Scientist: The target is an ArsR/SmtB family metalloregulator transcription factor from a Patescibacteria bacterium: MNDVQKLERQLKAMANERRLLIIKELKKKSNMSVSELADALGTSIFPMSQHLRILRAAEIVIYKRRGRHVTYRLLLPQQQPIKQIIAQL

The starting antibody Fv, numbered sequentially along each chain, is: VH: EVQLLESGGGLVQPGGSLRLSCAASGIFDFSDNSMYWVRQAPGKGLEWIGSISAGSGSTTYYADSAKGRFTISRDNSKNTLYLQMNSLRAEDTAVYYCARRNVQGNAAVDLWGQGTLVTVSS VL: DIQMTQSPSSLSASVGDRVTITCQASESVYSWLFAWYQQKPGKAPKLLIYRASSLQSGVPSRFSGSGSGTDFTLTISSLQPEDFATYYCQQDYVSDRRGVTFGGGTKVEIK

Predicted complex (target, then binder):
């Protein structure tokens, strides 16, 4: 995937109000589970998991597994312009 | 079949403390959901007090009226939610409800206890 | 911080009437964070509508919700005797400064 294709996927993933709110939450507290993010944003598990899959596929978030426990955090560092978009949230 | 039952209410003097409990029965999904405390003063509307996240309860949120005075905790091994209330004031007189926010389903507060009355009076 | 103003504060209506209750937020709220509750005297609240317009399981289809932004409406299309209750709107954003806020309630009396 070339740089333009990657940027397009990242911009499309960020062009969603709930996904921007997820990024904002992960700026405030890193390493949140799906249930913690769903609670924070007033959604349920399945829609939250779908949003996180989109953000992960766009390389905006990553997850870490410790046994059965899965947590998400922002994938850092990011290149411009994604870095500045995240900074402004 | 899931039921929530509050206990620990009663009469307490201003400045006193009280601990409320909320027992969840007939469930094994208690730990999978966030829990709320909501109160209702006599003849008044509903007021959210605070909430605790699912799982170990690592995250709590509080209304301004509760910050610094009230503490929410949970014990998942006992399927029990707690509200520790300190420095009680007359305006804390209310029926206190526990409730579940259904993070596994509709993401709404869809299960409520019957309430326990707290009266703060000299 | 956010104010949730319900109108009217009370109303009286006959069985079969169409009843409309409004809730106005002092600032915009996300529709998926908005709900309606029913409370009968001496009882705990009961969820009616979640995500502004989704009907909770077991709630009669005569109840409906609509709205977005700052203006939300609960409608009872044909009032029944068992609908005597107080109705509350709610916005629920625990991780935000808005927190969780209920409206002041609307008491519905049957003539």
């Amino acid at each position: 995937m070339n740089d333009v294709q990657k940027l397009e996927r990242q911009l499309k993933a960020m062009a969603n109000e709930r996904r921007l709110l997820i990024i904002k939450e992960l700026k405030k507290k890193s390493n949140m589970s799906v249930s913690e993010l769903a609670d924070a944003l007033g959604t349920s598990i399945f829609p939250m998991s779908q949003h996180l899959r989109i953000l992960r596929a766009a390389e905006i978030v990553i997850y870490k597994r410790r046994g059965r426990h899965v947590t998400y955090r922002l994938l850092l560092p990011q290149q411009q312009p994604i870095k500045q978009i995240i900074a402004q949230l | 079949e899931v039921q929530l039952l509050e206990s620990g209410g009663g009469l307490v003097q201003p400045g006193g403390s009280l601990r409320l409990s909320c027992a969840a029965s007939g469930i094994f999904d208690f730990s999978d959901n966030s829990m709320y405390w909501v109160r209702q003063a006599p003849g008044k509307g509903l007021e959210w007090i605070g909430s605790i996240s699912a799982g170990s309860g690592s995250t709590t949120y509080y209304a301004d009226s509760a910050k610094g005075r009230f503490t929410i905790s949970r014990d998942n091994s006992k399927n029990t939610l707690y509200l520790q209330m300190n420095s009680l004031r007359a305006e804390d007189t209310a029926v206190y409800y526990c409730a579940r926010r259904n993070v596994q389903g509709n993401a709404a507060v869809d299960l409520w206890g019957q309430g326990t009355l707290v009266t703060v009076s000299s | 911080d956010i104010q949730m103003t319900q109108s009217p504060s009370s109303l009286s209506a006959s069985v079969g009437d169409r009843v409309t209750i409004t809730c106005q937020a002092s600032e915009s709220v996300y529709s998926w964070l908005f709900a309606w509750y029913q409370q009968k005297p001496g009882k705990a609240p009961k969820l009616l509508i979640y995500r502004a317009s989704s009907l909770q399981s077991g709630v009669p289809s005569r109840f409906s919700g609509s709205g977005s932004g700052t203006d939300f409406t609960l409608t009872i299309s044909s009032l029944q005797p068992e609908d005597f209750a107080t109705y509350y709107c709610q916005q629920d954003y625990v991780s935000d400064r808005r927190g969780v806020t209920f409206g002041g309630g609307t008491k519905v009396e049957i003539k």

Where does it sit?

Colleague: On the target's helical residues from E17 to K28 and S35 to L41, continuing along the G42–S44 loop to I45. Heavy-chain S34 and R101 engage target D39, while light-chain Y30 and W32 lie against target L21. All structures and changes in binding here are predictions, not measurements.

Scientist: What does heavy-chain G105Y + light-chain S95G do?

Colleague: It is predicted to be deleterious, with no reliable pose. Heavy-chain G105 hydrogen-bonded through its backbone to target S44, and light-chain S95 bonded to target E25, K28 and A40. Added bulk or the lost hydroxyl could be responsible.

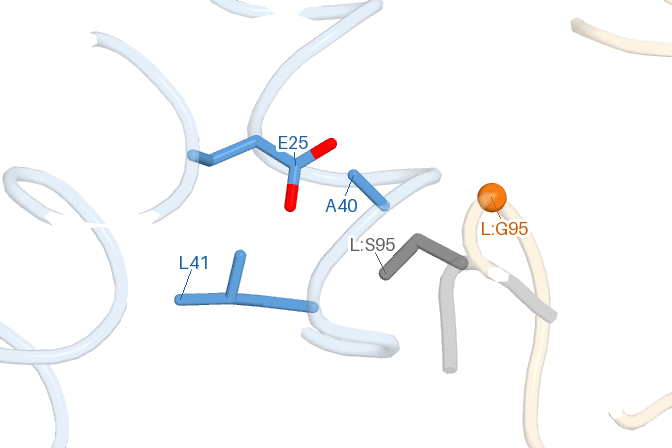
Light-chain S95G near target E25, A40 and L41, with the old side chain gray, the new one orange and target residues blue. Throughout, dashed lines are the polar contacts of just the one model drawn; the description keeps to bonds found in a majority of the models.

Scientist: And heavy-chain A54L + light-chain F34L?

Colleague: That is predicted to be neutral. The leucine in CDR-H2 reaches target S35 and D39, which alanine did not, and adds a backbone hydrogen bond to D39. Light-chain position 34 makes no lasting contact either way. The added contacts bring no net gain, so the starting design remains the current lead.

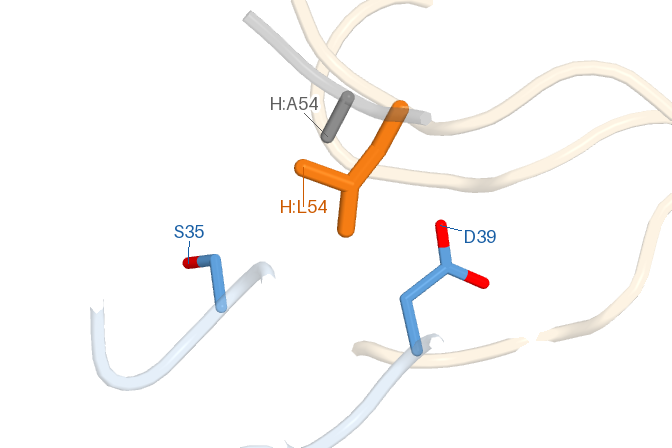
Heavy-chain A54L beside target S35 and D39.

Scientist: What about heavy-chain Q104Y + A107G, both in CDR-H3?

Colleague: Predicted affinity is far lower, and the pose is uncertain. Heavy-chain Q104 only grazed target I45, whereas A107 rested on target T43 and S44. Glycine removes that methyl and may loosen the loop, but this mutant cannot separate the changes.

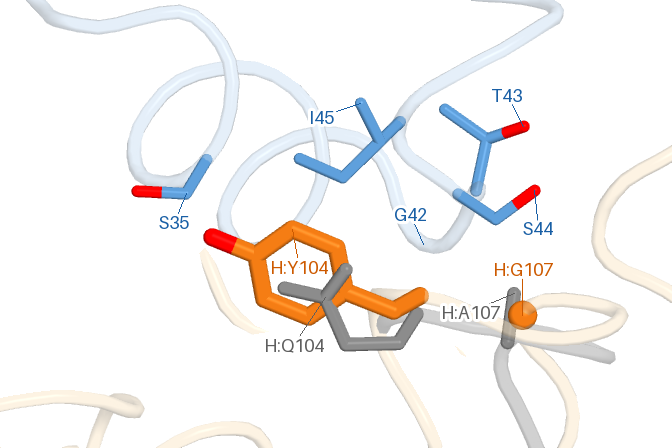
Heavy-chain Q104Y + A107G with target S35 and G42 through I45.

Scientist: Heavy-chain S34Y + R101N?

Colleague: A much poorer predicted binder, without a dependable pose. Serine hydrogen-bonded to target D39 and arginine formed a salt bridge with it. Asparagine has neither arginine's charge nor its reach, and tyrosine may crowd the site.

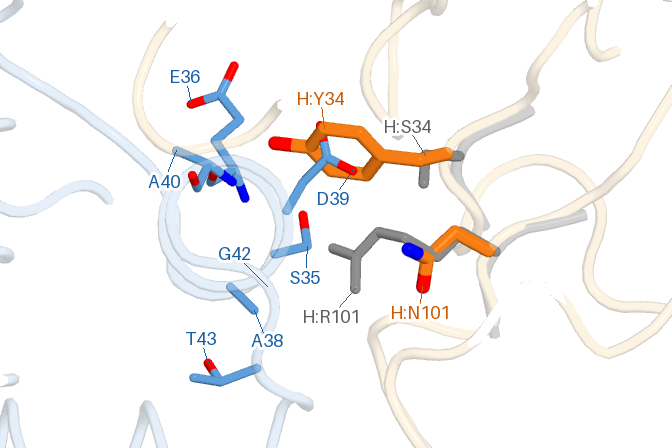
Heavy-chain S34Y + R101N, overlaid on the earlier pose, near target A38, D39 and G42.

Scientist: Suppose heavy-chain A54L + Q104Y are combined?

Colleague: The modelled interface improves greatly, and this becomes the current lead. Leucine again meets target S35 and D39, and tyrosine covers target I45, a hydrophobic side chain better suited to a ring than to glutamine's amide. Heavy-chain V103 gains packing on target A38 and D39, while R101 loses its packing on D39. The earlier neutral A54L mutant suggests tyrosine matters, though neither change appears alone.

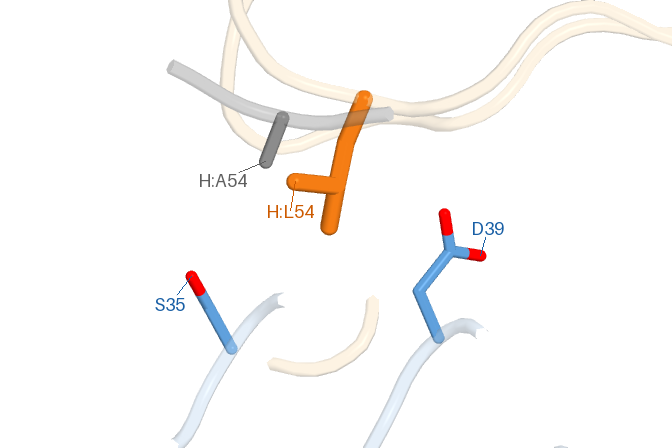
Heavy-chain A54L with target S35 and D39.

Scientist: From there, heavy-chain G105I + light-chain R51A?

Colleague: It comes out far behind in the prediction. Heavy-chain residues 104 to 106 gain backbone hydrogen bonds to target S44, while light-chain position 51 loses its faint contact there. Heavy-chain L54 loses its bond to target D39, and packing on target T43 by heavy-chain A107 and on L41 by light-chain Y93 disappears. The loop may be rearranging at its neighbours' expense.

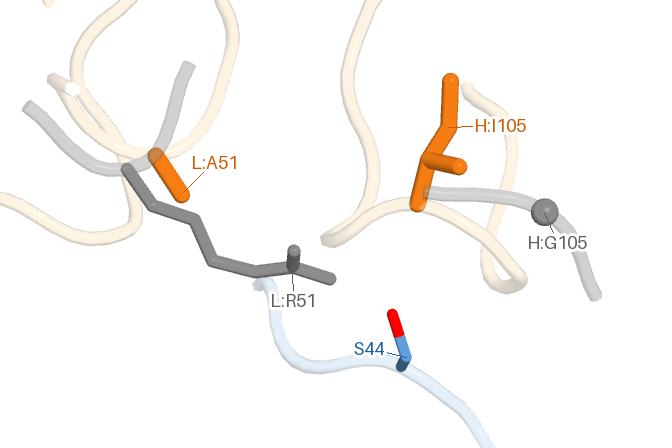
Heavy-chain G105I + light-chain R51A around target S44.

Scientist: How does heavy-chain A107G + light-chain Y30W fare?

Colleague: It is predicted to be strongly deleterious. Tryptophan keeps tyrosine's packing on target E17 and L21 and adds a hydrogen bond to E17. Glycine, however, only skims target T43 and S44, and the light chain loses contacts with target A40 and L41. Both A107G mutants do badly, suggesting that the methyl is useful.

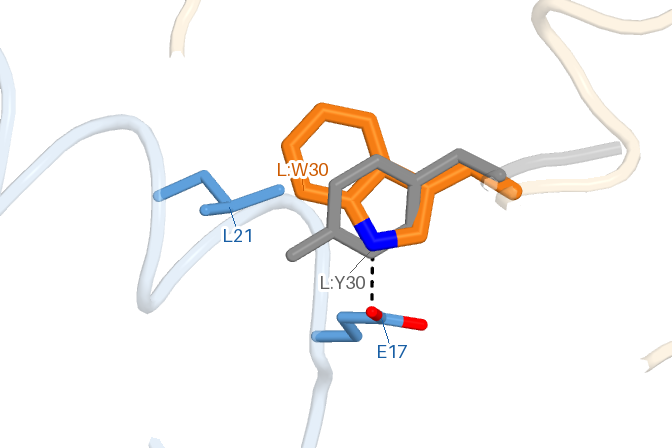
Light-chain Y30W against target E17 and L21.

Scientist: Light-chain Y30K + R51Y?

Colleague: Predicted affinity drops sharply. Lysine forms a salt bridge with target E17 but gives up L21, and light-chain W32 loses its packing on both. Position 51 still only brushes target S44. An exposed charge pair is probably a poor trade for aromatic packing.

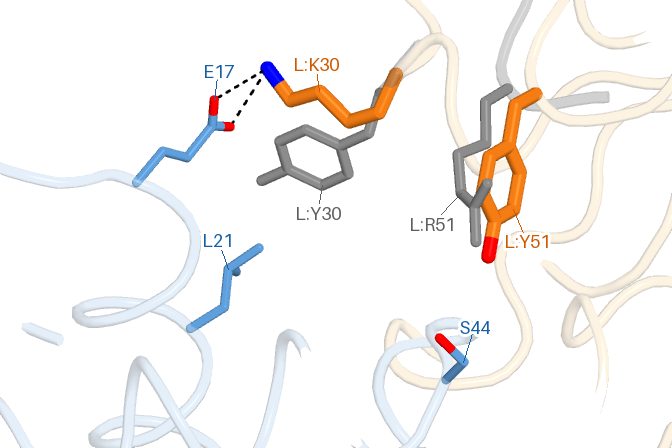
Light-chain Y30K + R51Y with target E17, L21 and S44.

Scientist: Then heavy-chain S34F + light-chain W32M?

Colleague: This mutant is a far poorer predicted binder, with no trustworthy pose. Phenylalanine cannot replace serine's hydrogen bond to target D39. Tryptophan spanned target E17, R18 and L21 and bonded to the L41 backbone, and methionine has neither its flat face nor its ring NH. Either loss could suffice.

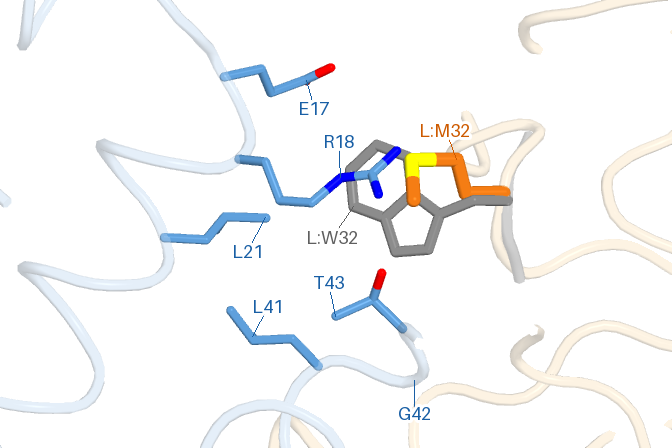
Light-chain W32M, overlaid on the earlier pose, near target E17, R18, L21 and L41.

Scientist: What happens with light-chain Y30S + Y93T?

Colleague: The modelled interface deteriorates markedly. The tyrosines covered target E17, L21 and L41, and neither short replacement holds a contact. Light-chain W32 also loses most of its contacts, so it may rely on neighbouring rings, and light-chain R97 comes near the like-charged target K28.

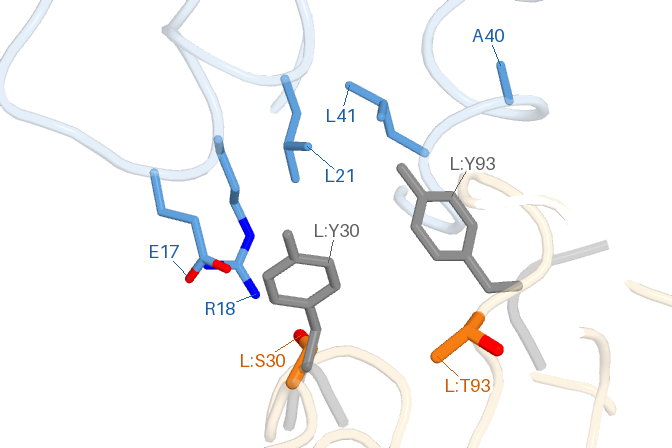
Light-chain Y30S + Y93T with target E17, L21 and L41.

Scientist: And heavy-chain Y104R + light-chain Y30P?

Colleague: It comes out behind in the prediction. Arginine still lies on target I45, presumably through its aliphatic stem, but proline leaves target E17 and L21. Heavy-chain V103 also loses target A38, and light-chain Y93 loses target L41.

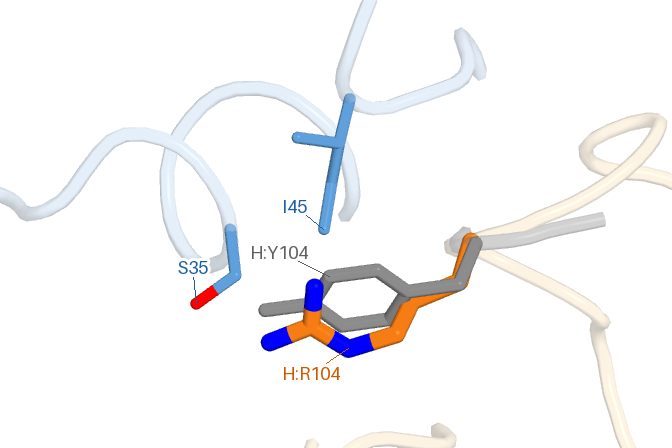
Heavy-chain Y104R near target S35 and I45.

Scientist: Light-chain Y93Q + D96E, in CDR-L3?

Colleague: That is a better predicted binder and becomes the current lead. Glutamate, one carbon longer, forms a salt bridge with target K28, where aspartate had no stable contact. Glutamine leaves target L41, but light-chain V94 takes over that packing. Light-chain S95 trades target A40 for a hydrogen bond to E25, and light-chain R98 bonds to the target D39 backbone. The loop seems to resettle, so the gain belongs to the pair.

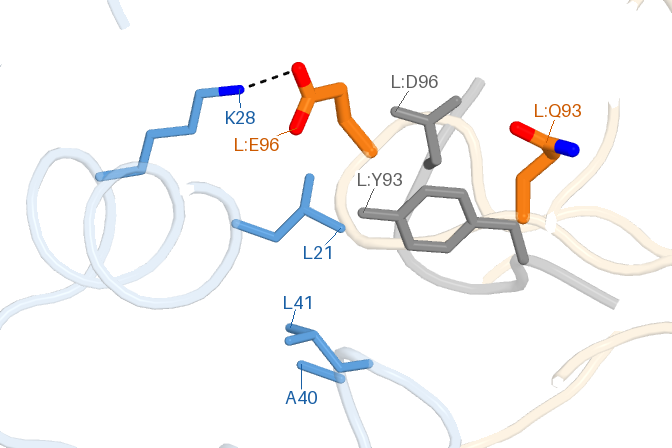
Light-chain Y93Q + D96E with target L21, K28, A40 and L41.

Scientist: What of heavy-chain R101K + Y104K?

Colleague: Predicted affinity is much lower, and no pose is convincing. Lysine at 104 removes the ring from target I45. In the current lead, heavy-chain R101 only grazes target D39 and G42, so its contacts explain little, but keeping a positive charge there does not rescue this mutant.

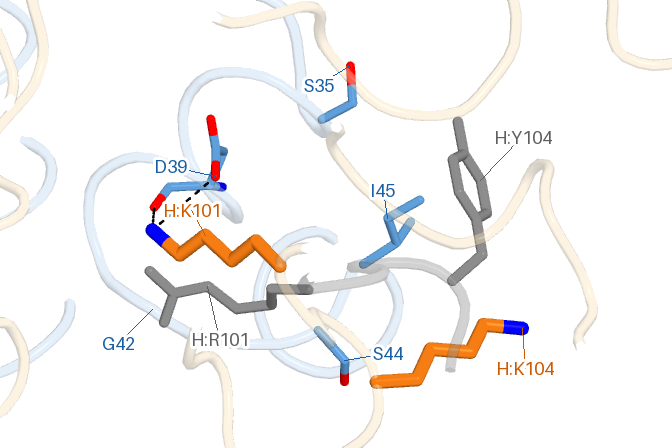
Heavy-chain R101K + Y104K near target D39, G42 and I45.

Scientist: And heavy-chain R101L + Y104V at the same positions?

Colleague: Also predicted to be strongly deleterious, with the pose unresolved. Valine may be too short to cover target I45, and leucine puts a nonpolar group near target D39. Every mutant replacing heavy-chain R101 lacks a firm pose, hinting at a structural role, though each carries another change.

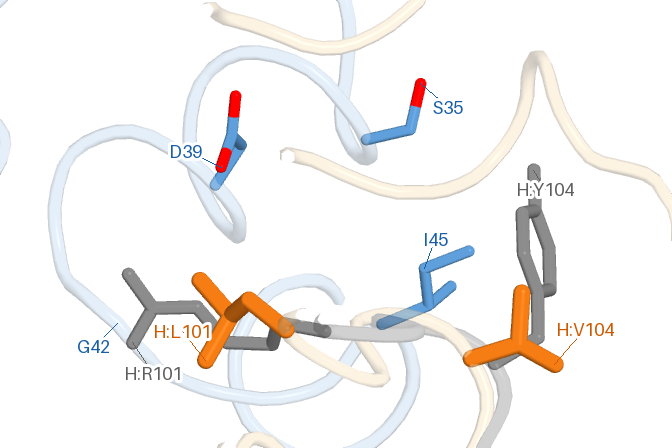
Heavy-chain R101L + Y104V near target D39, G42 and I45.

Scientist: Light-chain L33I + V94L?

Colleague: The modelled interface deteriorates. Isoleucine keeps the contact with target G42, but leucine loses valine's packing on target L21 and L41. Light-chain R98 also loses its salt bridge and backbone bond to target D39. Shape seems to matter here beyond hydrophobicity.

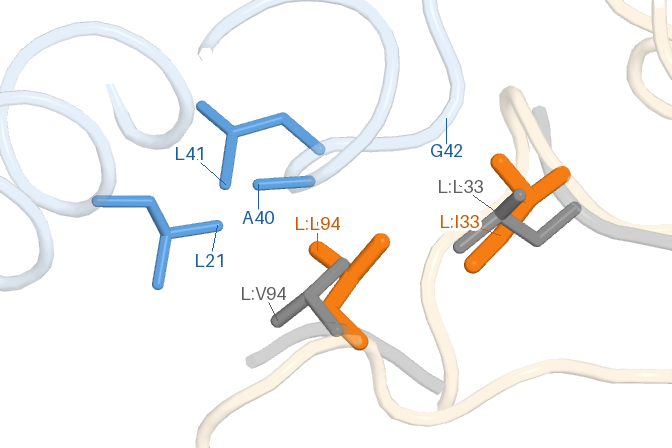
Light-chain L33I + V94L with target L21, L41 and G42.

Scientist: Heavy-chain S34D + light-chain R98G?

Colleague: It falls far behind in the prediction and has no credible pose. Both original residues bonded to target D39. Glycine removes the salt bridge, and aspartate probably places one negative charge against another.

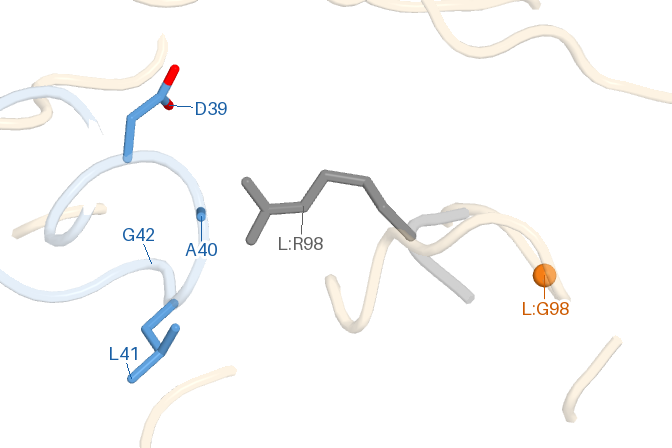
Light-chain R98G, overlaid on the earlier pose, near target D39 through G42.

Scientist: Which design is best overall?

Colleague: The one carrying heavy-chain A54L + Q104Y and light-chain Y93Q + D96E. Its predicted affinity is far higher than the start's, and its modelled interface is confident: VH: EVQLLESGGGLVQPGGSLRLSCAASGIFDFSDNSMYWVRQAPGKGLEWIGSISLGSGSTTYYADSAKGRFTISRDNSKNTLYLQMNSLRAEDTAVYYCARRNVYGNAAVDLWGQGTLVTVSS VL: DIQMTQSPSSLSASVGDRVTITCQASESVYSWLFAWYQQKPGKAPKLLIYRASSLQSGVPSRFSGSGSGTDFTLTISSLQPEDFATYYCQQDQVSERRGVTFGGGTKVEIK

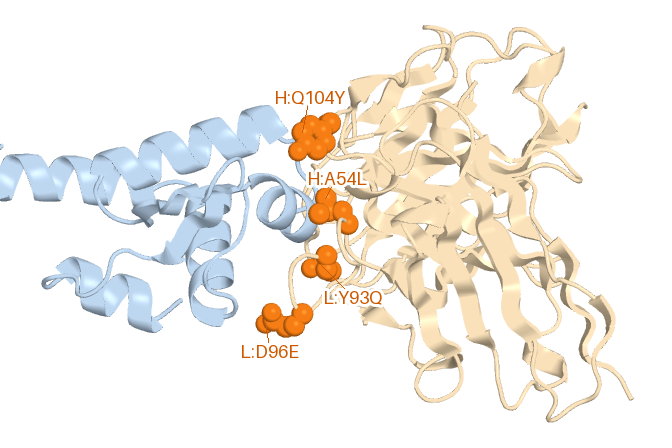
The final complex, with the target pale blue, the binder pale orange and side chains differing from the start as orange spheres.

Scientist: So what does this target want from a binder?

Colleague: The predictions favor a small hydrogen-bonding residue and a positive charge around target D39, supplied by heavy-chain S34 and light-chain R98, with heavy-chain L54 packed alongside and R101 retained. Target I45 suits heavy-chain V103 and an aromatic at 104, and target T43 and S44 suit heavy-chain A107. The target's E17, L21 and L41 patch favors the rings of light-chain Y30 and W32 plus the compact V94. Target E25 takes a hydroxyl from light-chain S95, and target K28 a long acidic side chain, light-chain E96.

They disfavor bulk or negative charge at heavy-chain 34, bulk at heavy-chain 105, glycine at heavy-chain 107, and trading the rings on target L21 for small or charged residues. Because every mutant pairs two changes, these preferences are inferences, and a new hydrogen bond or salt bridge is no guarantee of a predicted gain when nearby packing is lost.